The target is a DSBA-like thioredoxin domain-containing protein from Heyndrickxia.

Target sequence: MKIELWSDFSSADSYLAFVRLGEALEQFGHRESIQLEFRSFMKNPEKEVHIEGSHKLLHFAKQHGKQSFIAKALFEMYARQPSPGKGDLLQAAQMAGLDKGKAEQAIVTDVYLEHIKKDQAEVDLLGADFAPFMVINRKYAISGARPVDFIVRSMHEAWREETYVAAI

Starting nanobody, numbered sequentially along the chain: QLQLVETGGGLVKPGGSLRLSCVVSGFIFYNFYYAWVRQAPGKELEWVSDINWGGGSAYYADSVKGRFTISTDNAKNTLYLQMSSLKPEDTAVYYCARGRSDTRGDYGYWGQGTQVTVSS

Structure prediction before any mutation:
């Protein structure tokens, strides 16, 4: 089962959705069968100049299997301070075991800018103006920070559908 | 990517039945409302029914209560309108629509419509 979360690290609702997704994963079970991916959403990038570097780091971390660690670190960092600097981002990368030099290049260059734009373009085509979004199996979308029991029910429905197809 | 495609319209006698289908491409929003809206010749748009896709809460206009049933099928990505006891007053183009948000009544995404004609 594939779950994708479009989120923005400076958004309180995105952080709430991240926490609730974590709780839903614990309640659902089958964690080994769940592929989790974090997608970028930047509604007001002009107000959050440093937020772009955070999203670049998120995409870099994905390439090295550290995306969940970096997503957690970034959400917690923005909860403590409104505008983390490059040094804060590199410290998070080092704590995840990422190469500092390569992480710096990811943050300061535009290598991952198209990944961010692609994620944003998909949300815009759906006519959604708000983070967060959760997508299950590339089919079912949930907008906003919904209660844990709603997320768990949605996971069970998608799981039943997936296992039914496999049985036929 | 989002498309709403209505089918199942046609000519039917009074008292007859039809089932309209709306195939949804792109993402299905579990917490959004999907609607049927109709327009009779020379008339304004009239809301007929809506449903919250994931929650299954359905609402109906008074003119269709007890005769029409809205439903969803996740396996087919399809919204249905089962129409029965059809009247000449039900003659219209029927549109499928999706809300802009999780609130009812702000339908921003529309299909092309399907013609329903109730005539003897």
């Amino acid at each position: 089962m594939k779950i994708e979360l479009w989120s923005d690290f400076s958004s309180a609702d995105s952080y709430l959705a991240f926490v609730r997704l974590g709780e839903a994963l614990e309640q659902f079970g089958h964690r080994e069968s769940i592929q989790l991916e974090f997608r970028s959403f930047m509604k007001n990038p002009e107000k959050e100049v440093h937020i772009e570097g955070s999203h670049k780091l998120l995409h870099f971390a994905k390439q090295h299997g550290k995306q969940s660690f970096i997503a957690k670190a970034l959400f917690e960092m923005y909860a403590r301070q409104p505008s983390p600097g490059k040094g804060d981002l590199l410290q998070a990368a080092q704590m995840a075991g990422l190469d500092k030099g390569k992480a710096e290049q990811a943050i300061v260059t535009d290598v991952y800018l198209e990944h961010i734009k692609k994620d944003q373009a998909e949300v815009d085509l759906l006519g959604a103006d708000f983070a967060p979004f959760m997508v299950i199996n590339r089919k079912y979308a949930i907008s906003g920070a919904r209660p844990v029991d709603f997320i768990v029910r949605s996971m069970h429905e998608a799981w039943r559908e997936e296992t039914y197809v496999a049985a036929i | 990517q989002l498309q709403l495609v209505e089918t199942g319209g046609g000519l039917v006698k009074p008292g007859g039945s039809l089932r309209l289908s709306c195939v949804v491409s792109g993402f299905i929003f579990y917490n959004f409302y999907y609607a049927w809206v109709r327009q009779a010749p020379g008339k304004e748009l009239e809301w007929v029914s809506d449903i919250n896709w994931g929650g299954g809460s359905a609402y109906y206009a008074d003119s269709v209560k007890g005769r029409f049933t809205i439903s969803t099928d996740n396996a087919k990505n399809t919204l249905y309108l089962q129409m029965s006891s059809l009247k000449p007053e039900d003659t219209a183009v029927y549109y499928c629509a999706r809300g802009r948000s999780d609130t009812r009544g702000d339908y921003g995404y529309w299909g092309q419509g399907t013609q329903v004609t109730v005539s003897s």

All structures and outcomes here are computed predictions, with no experimental test behind them.

The first design puts serine in place of Asp102, a residue in the binder's CDR3 that only grazes target Arg146. The binder bearing it is predicted to outperform the starting nanobody and becomes the running best. Ser102 makes no stable contact with the target, and binder Asn31 stops packing against target Ser143, so the contacts do not explain the gain.

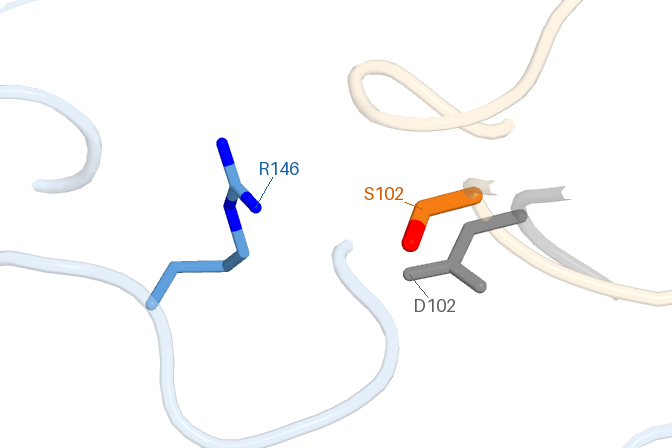
Serine (orange) in place of binder Asp102 (gray), with target Arg146 in blue. Throughout, dashed lines are the polar contacts of just the one model drawn; the description keeps to bonds found in a majority of the models.

The next design has valine in place of Phe29, whose ring in CDR1 rests on target Phe133, Ala141 and Ser143. The mutation likely disfavors complex formation and is dropped. No reliable pose emerges, but valine may be too short to cover the surface under the ring.

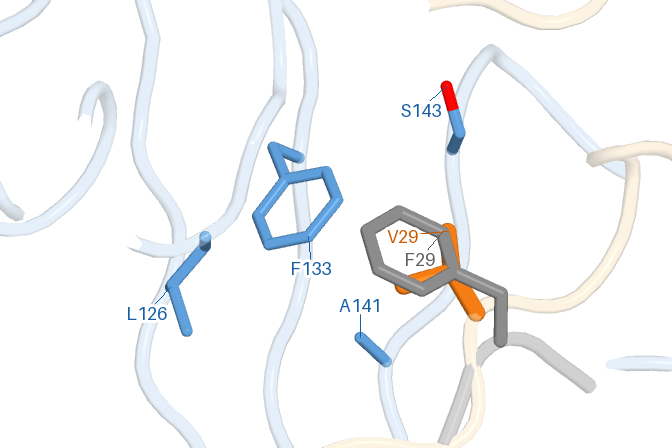
Valine in place of binder Phe29, with target Leu126, Phe133, Ala141 and Ser143.

Glutamate in place of Ile28 changes a binder residue that lies against target Tyr140 and forms backbone-to-backbone hydrogen bonds with target Lys139 and Ala141. This variant is predicted to bind far worse than the running best. Its pose is uncertain; a charged side chain plausibly cannot replace isoleucine's nonpolar packing.

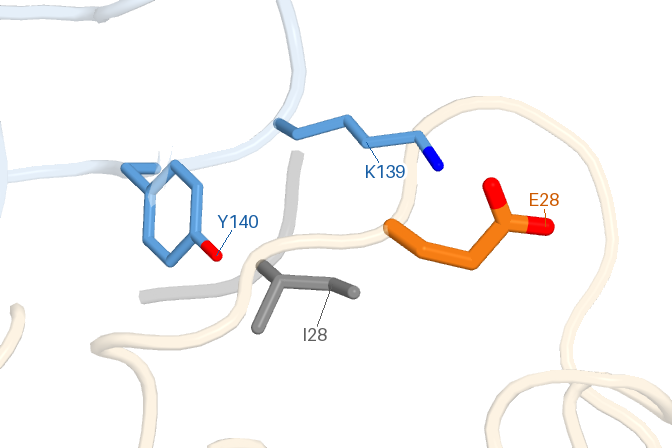
Glutamate in place of binder Ile28, with target Lys139 and Tyr140.

Isoleucine in place of Phe29 again removes the binder's ring from target Phe133, Ala141 and Ser143. The predicted effect on binding is strongly unfavorable. The complex cannot be modelled with confidence, but this result and the one for valine suggest that side chains branching near the backbone fit poorly here, even though they are hydrophobic.

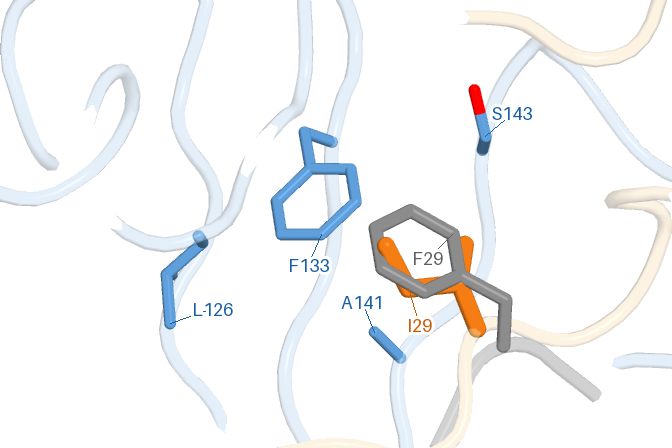
Isoleucine in place of binder Phe29, with target Leu126, Phe133, Ala141 and Ser143.

Another design carries tryptophan in place of Ile28, the binder residue that touches target Tyr140 and pairs with the backbone on either side. This binder is expected to fall far short of the running best. No dependable pose is found, and the bulky indole may be hard to accommodate while the two backbones stay paired.

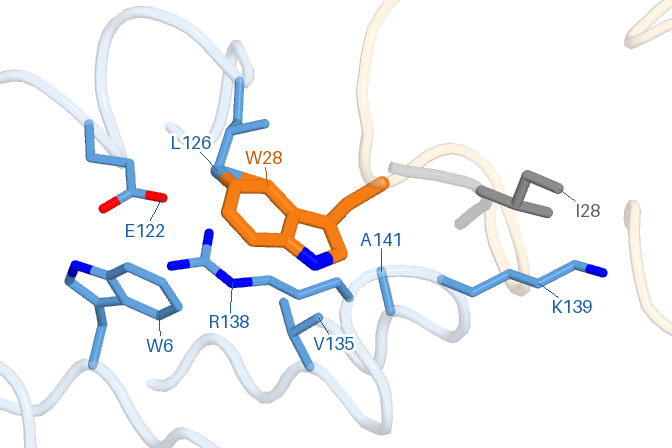
Tryptophan in place of binder Ile28, with target Trp6, Glu122, Leu126, Val135, Arg138, Lys139 and Ala141.

Leucine in place of Tyr30 alters a CDR1 residue that packs against target Tyr140, Phe150 and Ser154 and shares a backbone hydrogen bond with target Ala141. The mutation is predicted to favor complex formation strongly, and it joins Ser102 in the running best. Leu30 keeps those contacts and adds target Ile142, although binder Tyr109 loses its hydrogen bond and packing with target Gly127. A compact aliphatic side chain probably settles into this largely hydrophobic patch better than a long ring with a polar tip.

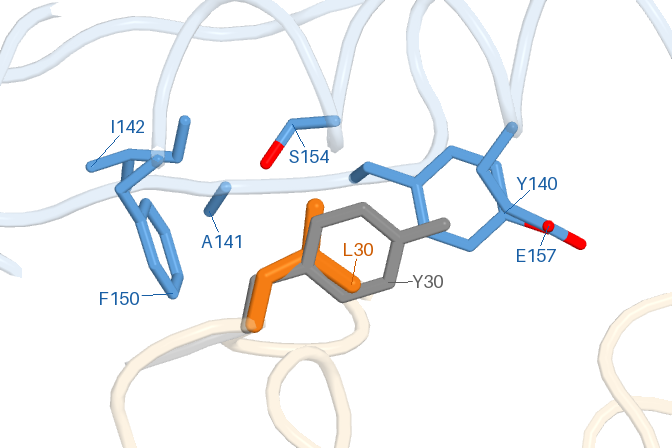
Leucine in place of binder Tyr30, with target Tyr140, Ala141, Ile142, Phe150, Ser154 and Glu157.

In CDR3, arginine goes in place of Thr103, which has no lasting contact with the target. The variant is expected to bind about as well as the running best, so threonine stays. Arg103 finds no steady partner either, which may be why it matters little. Elsewhere, binder Phe29 gains contact with target Ala128, and binder Arg98 hydrogen-bonds to the backbone of target Leu126.

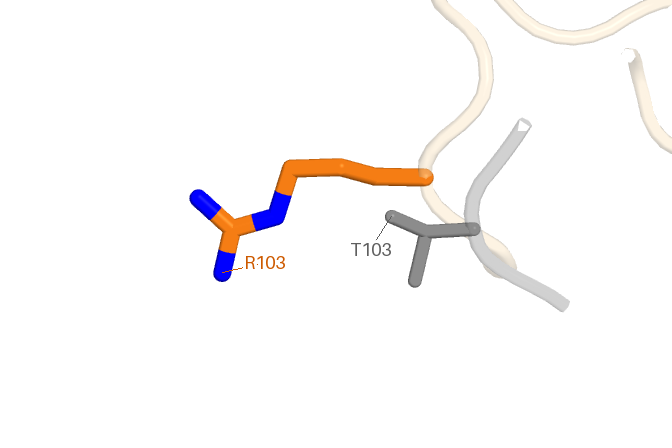
Arginine in place of binder Thr103, with no target residue near enough to draw.

In CDR2, aspartate goes in place of Asn52, which just brushes target Phe150. The computed effect on binding is roughly null, and the mutation is not kept. Asp52 has no stable target contact, suggesting a peripheral position. Binder Phe29 picks up target Ala128, and binder Arg98 hydrogen-bonds to the backbones of target Leu126 and Gly127, without evident benefit.

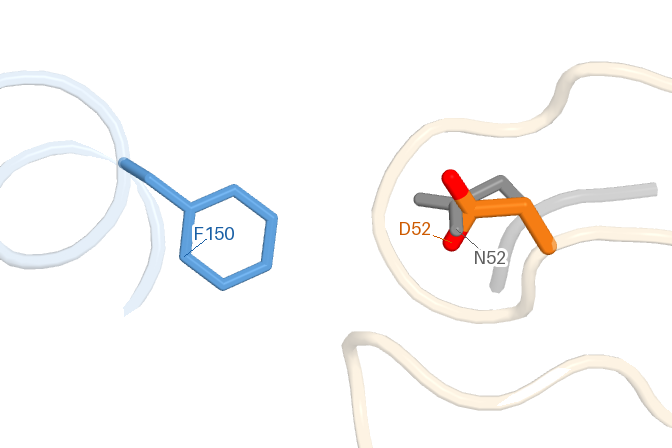
Aspartate in place of binder Asn52, with target Phe150.

Methionine in place of Phe29 replaces a binder ring that now sits on target Phe133 and Ala141. The resulting binder is predicted to underperform the running best. Met29 reaches the same two residues, while binder Leu30 loses touch with target Ser154. A flexible chain probably covers this surface less well than a flat, rigid ring.

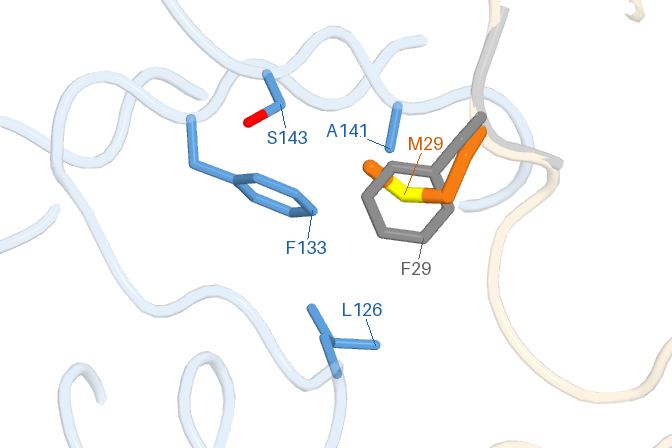
Methionine in place of binder Phe29, with target Leu126, Phe133, Ala141 and Ser143.

Arginine in place of binder Phe29 changes the same contact with target Phe133 and Ala141. It likely disfavors complex formation by a wide margin. The pose shifts, leaving Arg29 only skimming target Leu126, Gly127, Phe133, Ala141 and Ser143. Binder Leu30 and Phe32 also come away from target Ser154 and Ser143, respectively. A charge seems ill suited to this mostly nonpolar spot, where none of the replacements matches phenylalanine.

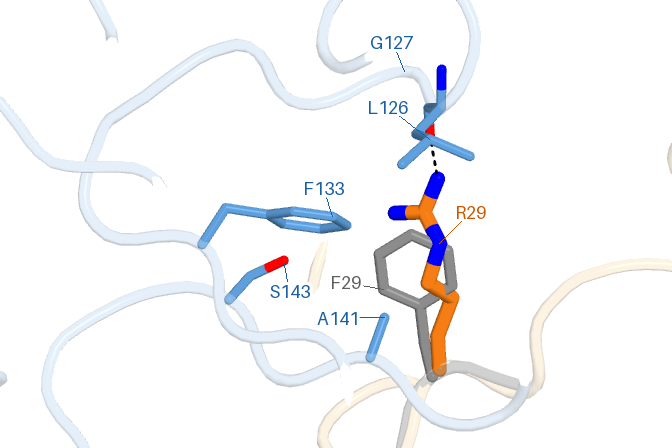
Arginine in place of binder Phe29, with target Leu126, Gly127, Phe133, Ala141 and Ser143.

The next design has methionine in place of Phe27, a CDR1 residue lying among target Leu126, Phe133, Val135, Arg138, Lys139 and Ala141. The variant is predicted to bind better and becomes the running best. Met27 gives up target Phe133, gains target Tyr140 and keeps the rest. Its flexible, nonpolar chain may follow the contours of this site more closely than a ring can.

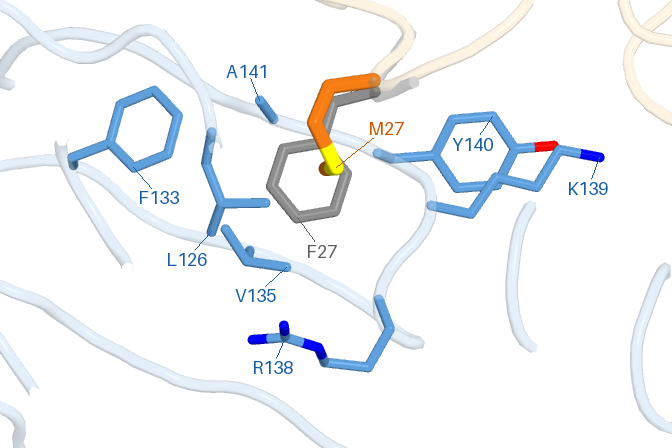
Methionine in place of binder Phe27, with target Leu126, Phe133, Val135, Arg138, Lys139, Tyr140 and Ala141.

Lysine in place of Ile28 revisits the binder residue that leans on target Tyr140 and bonds to the backbone of target Lys139 and Ala141. The modelled effect on binding is strongly unfavorable. Lys28 retains all of these interactions, so the contacts alone do not account for the loss. Glutamate, tryptophan and lysine all lack isoleucine's beta branch, which may help hold the backbone in the extended shape needed for pairing.

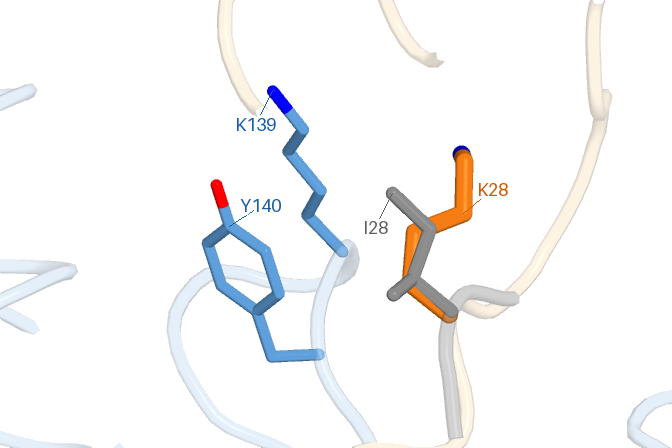
Lysine in place of binder Ile28, with target Lys139 and Tyr140.

Aspartate in place of Asn31 changes a CDR1 residue that touches target Ile142, Arg146 and Phe150 and hydrogen-bonds to the backbone of target Ser143. The binder bearing it is predicted to do worse than the running best. Asp31 keeps the hydrogen bond and forms a salt bridge with target Arg146, but loses target Ile142. The cost of partly burying a charge beside nonpolar residues may exceed what the salt bridge returns.

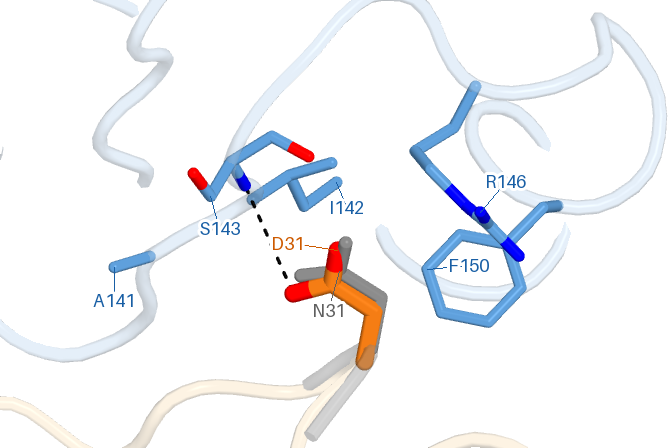
Aspartate in place of binder Asn31, with target Ala141, Ile142, Ser143, Arg146 and Phe150.

Isoleucine in place of Phe32 replaces the CDR1 ring that lies on target Ser143. This mutation likely disfavors complex formation. Ile32 holds no steady target contact, presumably because it lacks the ring's reach, and new packing of binder Asn31 against target Ser143 does not appear to compensate.

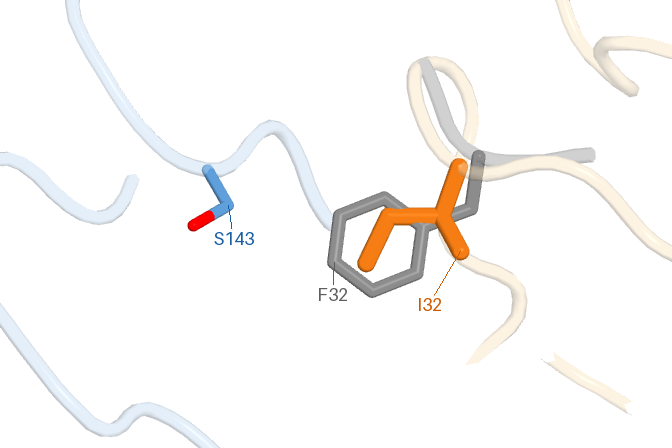
Isoleucine in place of binder Phe32, with target Ser143.

Glycine in place of Met27 removes the binder side chain that contacts target Leu126, Val135 and Arg138 through Ala141. The variant is expected to bind far worse. The binder shifts, with Gly27 only just reaching target Leu125, and binder Ile28 loses both its backbone pairing and its contact with target Tyr140. In the new pose, binder Leu30 meets target Lys139, and binder Phe32 meets target Phe133 and Ala141. The side chain at position 27 thus appears to anchor the loop in register.

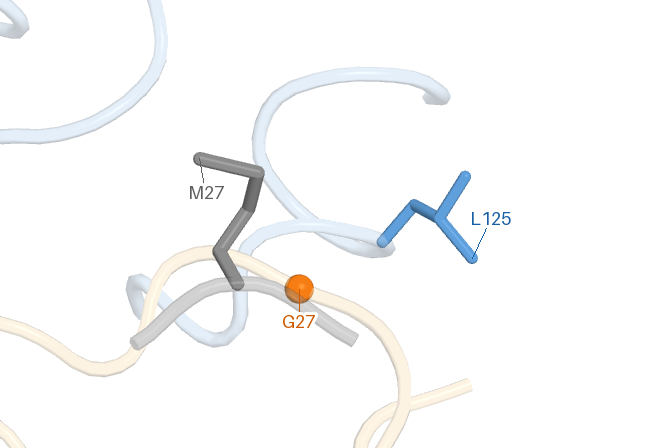
Glycine in place of binder Met27, with the previous binder overlaid on the new pose and target Leu125 drawn.

Tyrosine in place of Phe32 adds a hydroxyl to the binder ring resting on target Ser143. The predicted effect on binding is about null, and phenylalanine stays. Tyr32 keeps that contact and binder Asn31 now packs there too, while binder Asn74 loses a hydrogen bond to target Glu157. Set beside the isoleucine result, this suggests that the aromatic ring is what matters.

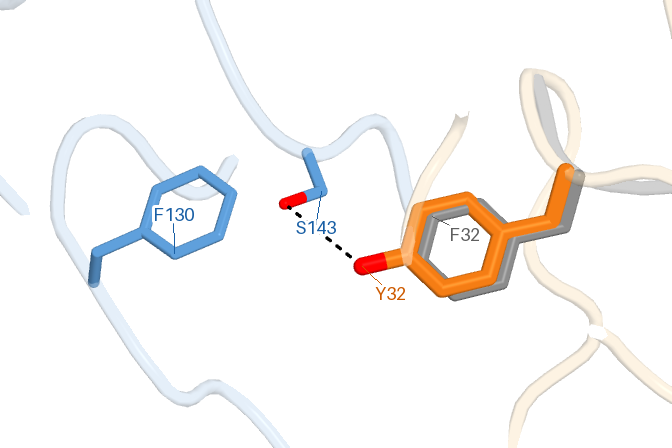
Tyrosine in place of binder Phe32, with target Phe130 and Ser143.

The best design overall carries methionine in place of Phe27, leucine in place of Tyr30 and serine in place of Asp102. It is predicted to bind far better than the starting nanobody, and its interface is modelled with confidence.

Final sequence: QLQLVETGGGLVKPGGSLRLSCVVSGMIFLNFYYAWVRQAPGKELEWVSDINWGGGSAYYADSVKGRFTISTDNAKNTLYLQMSSLKPEDTAVYYCARGRSSTRGDYGYWGQGTQVTVSS

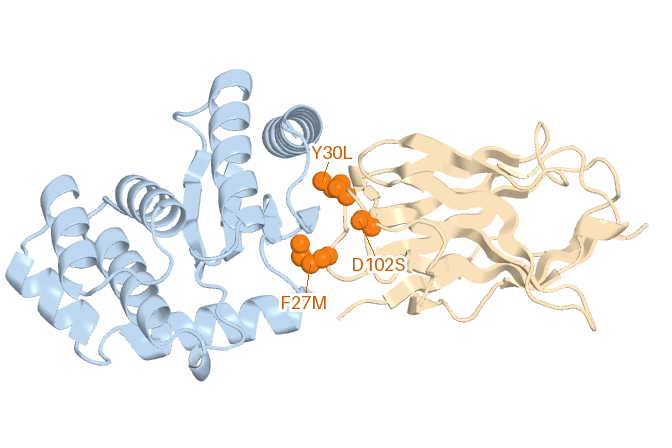
The final complex, with the target in pale blue, the binder in pale orange and the side chains that differ from the start as orange spheres.

The predictions favor a binder whose CDR1 pairs with the target strand at Lys139 and Ala141, using the backbone of binder positions 28 and 30. Along that loop, position 27 does best with a sizeable, flexible nonpolar side chain such as methionine, reaching target Leu126 and Val135. Position 28 favors isoleucine against target Tyr140, position 29 phenylalanine against target Phe133 and Ala141, and position 30 leucine among target Tyr140, Ile142 and Phe150. Neutral asparagine suits position 31, where it bonds to the backbone of target Ser143, and either phenylalanine or tyrosine serves at 32. In the binder's framework, Asn74 and Asn77 add hydrogen bonds to target Lys139, though neither is varied here.

On the binder, the predictions argue against removing the side chain at 27, placing a charge at 28, 29 or 31, putting tryptophan at 28, or trading the rings at 29 and 32 for aliphatic chains. Outside CDR1, they prefer serine to aspartate at 102 and show little response to the mutations at 52 and 103.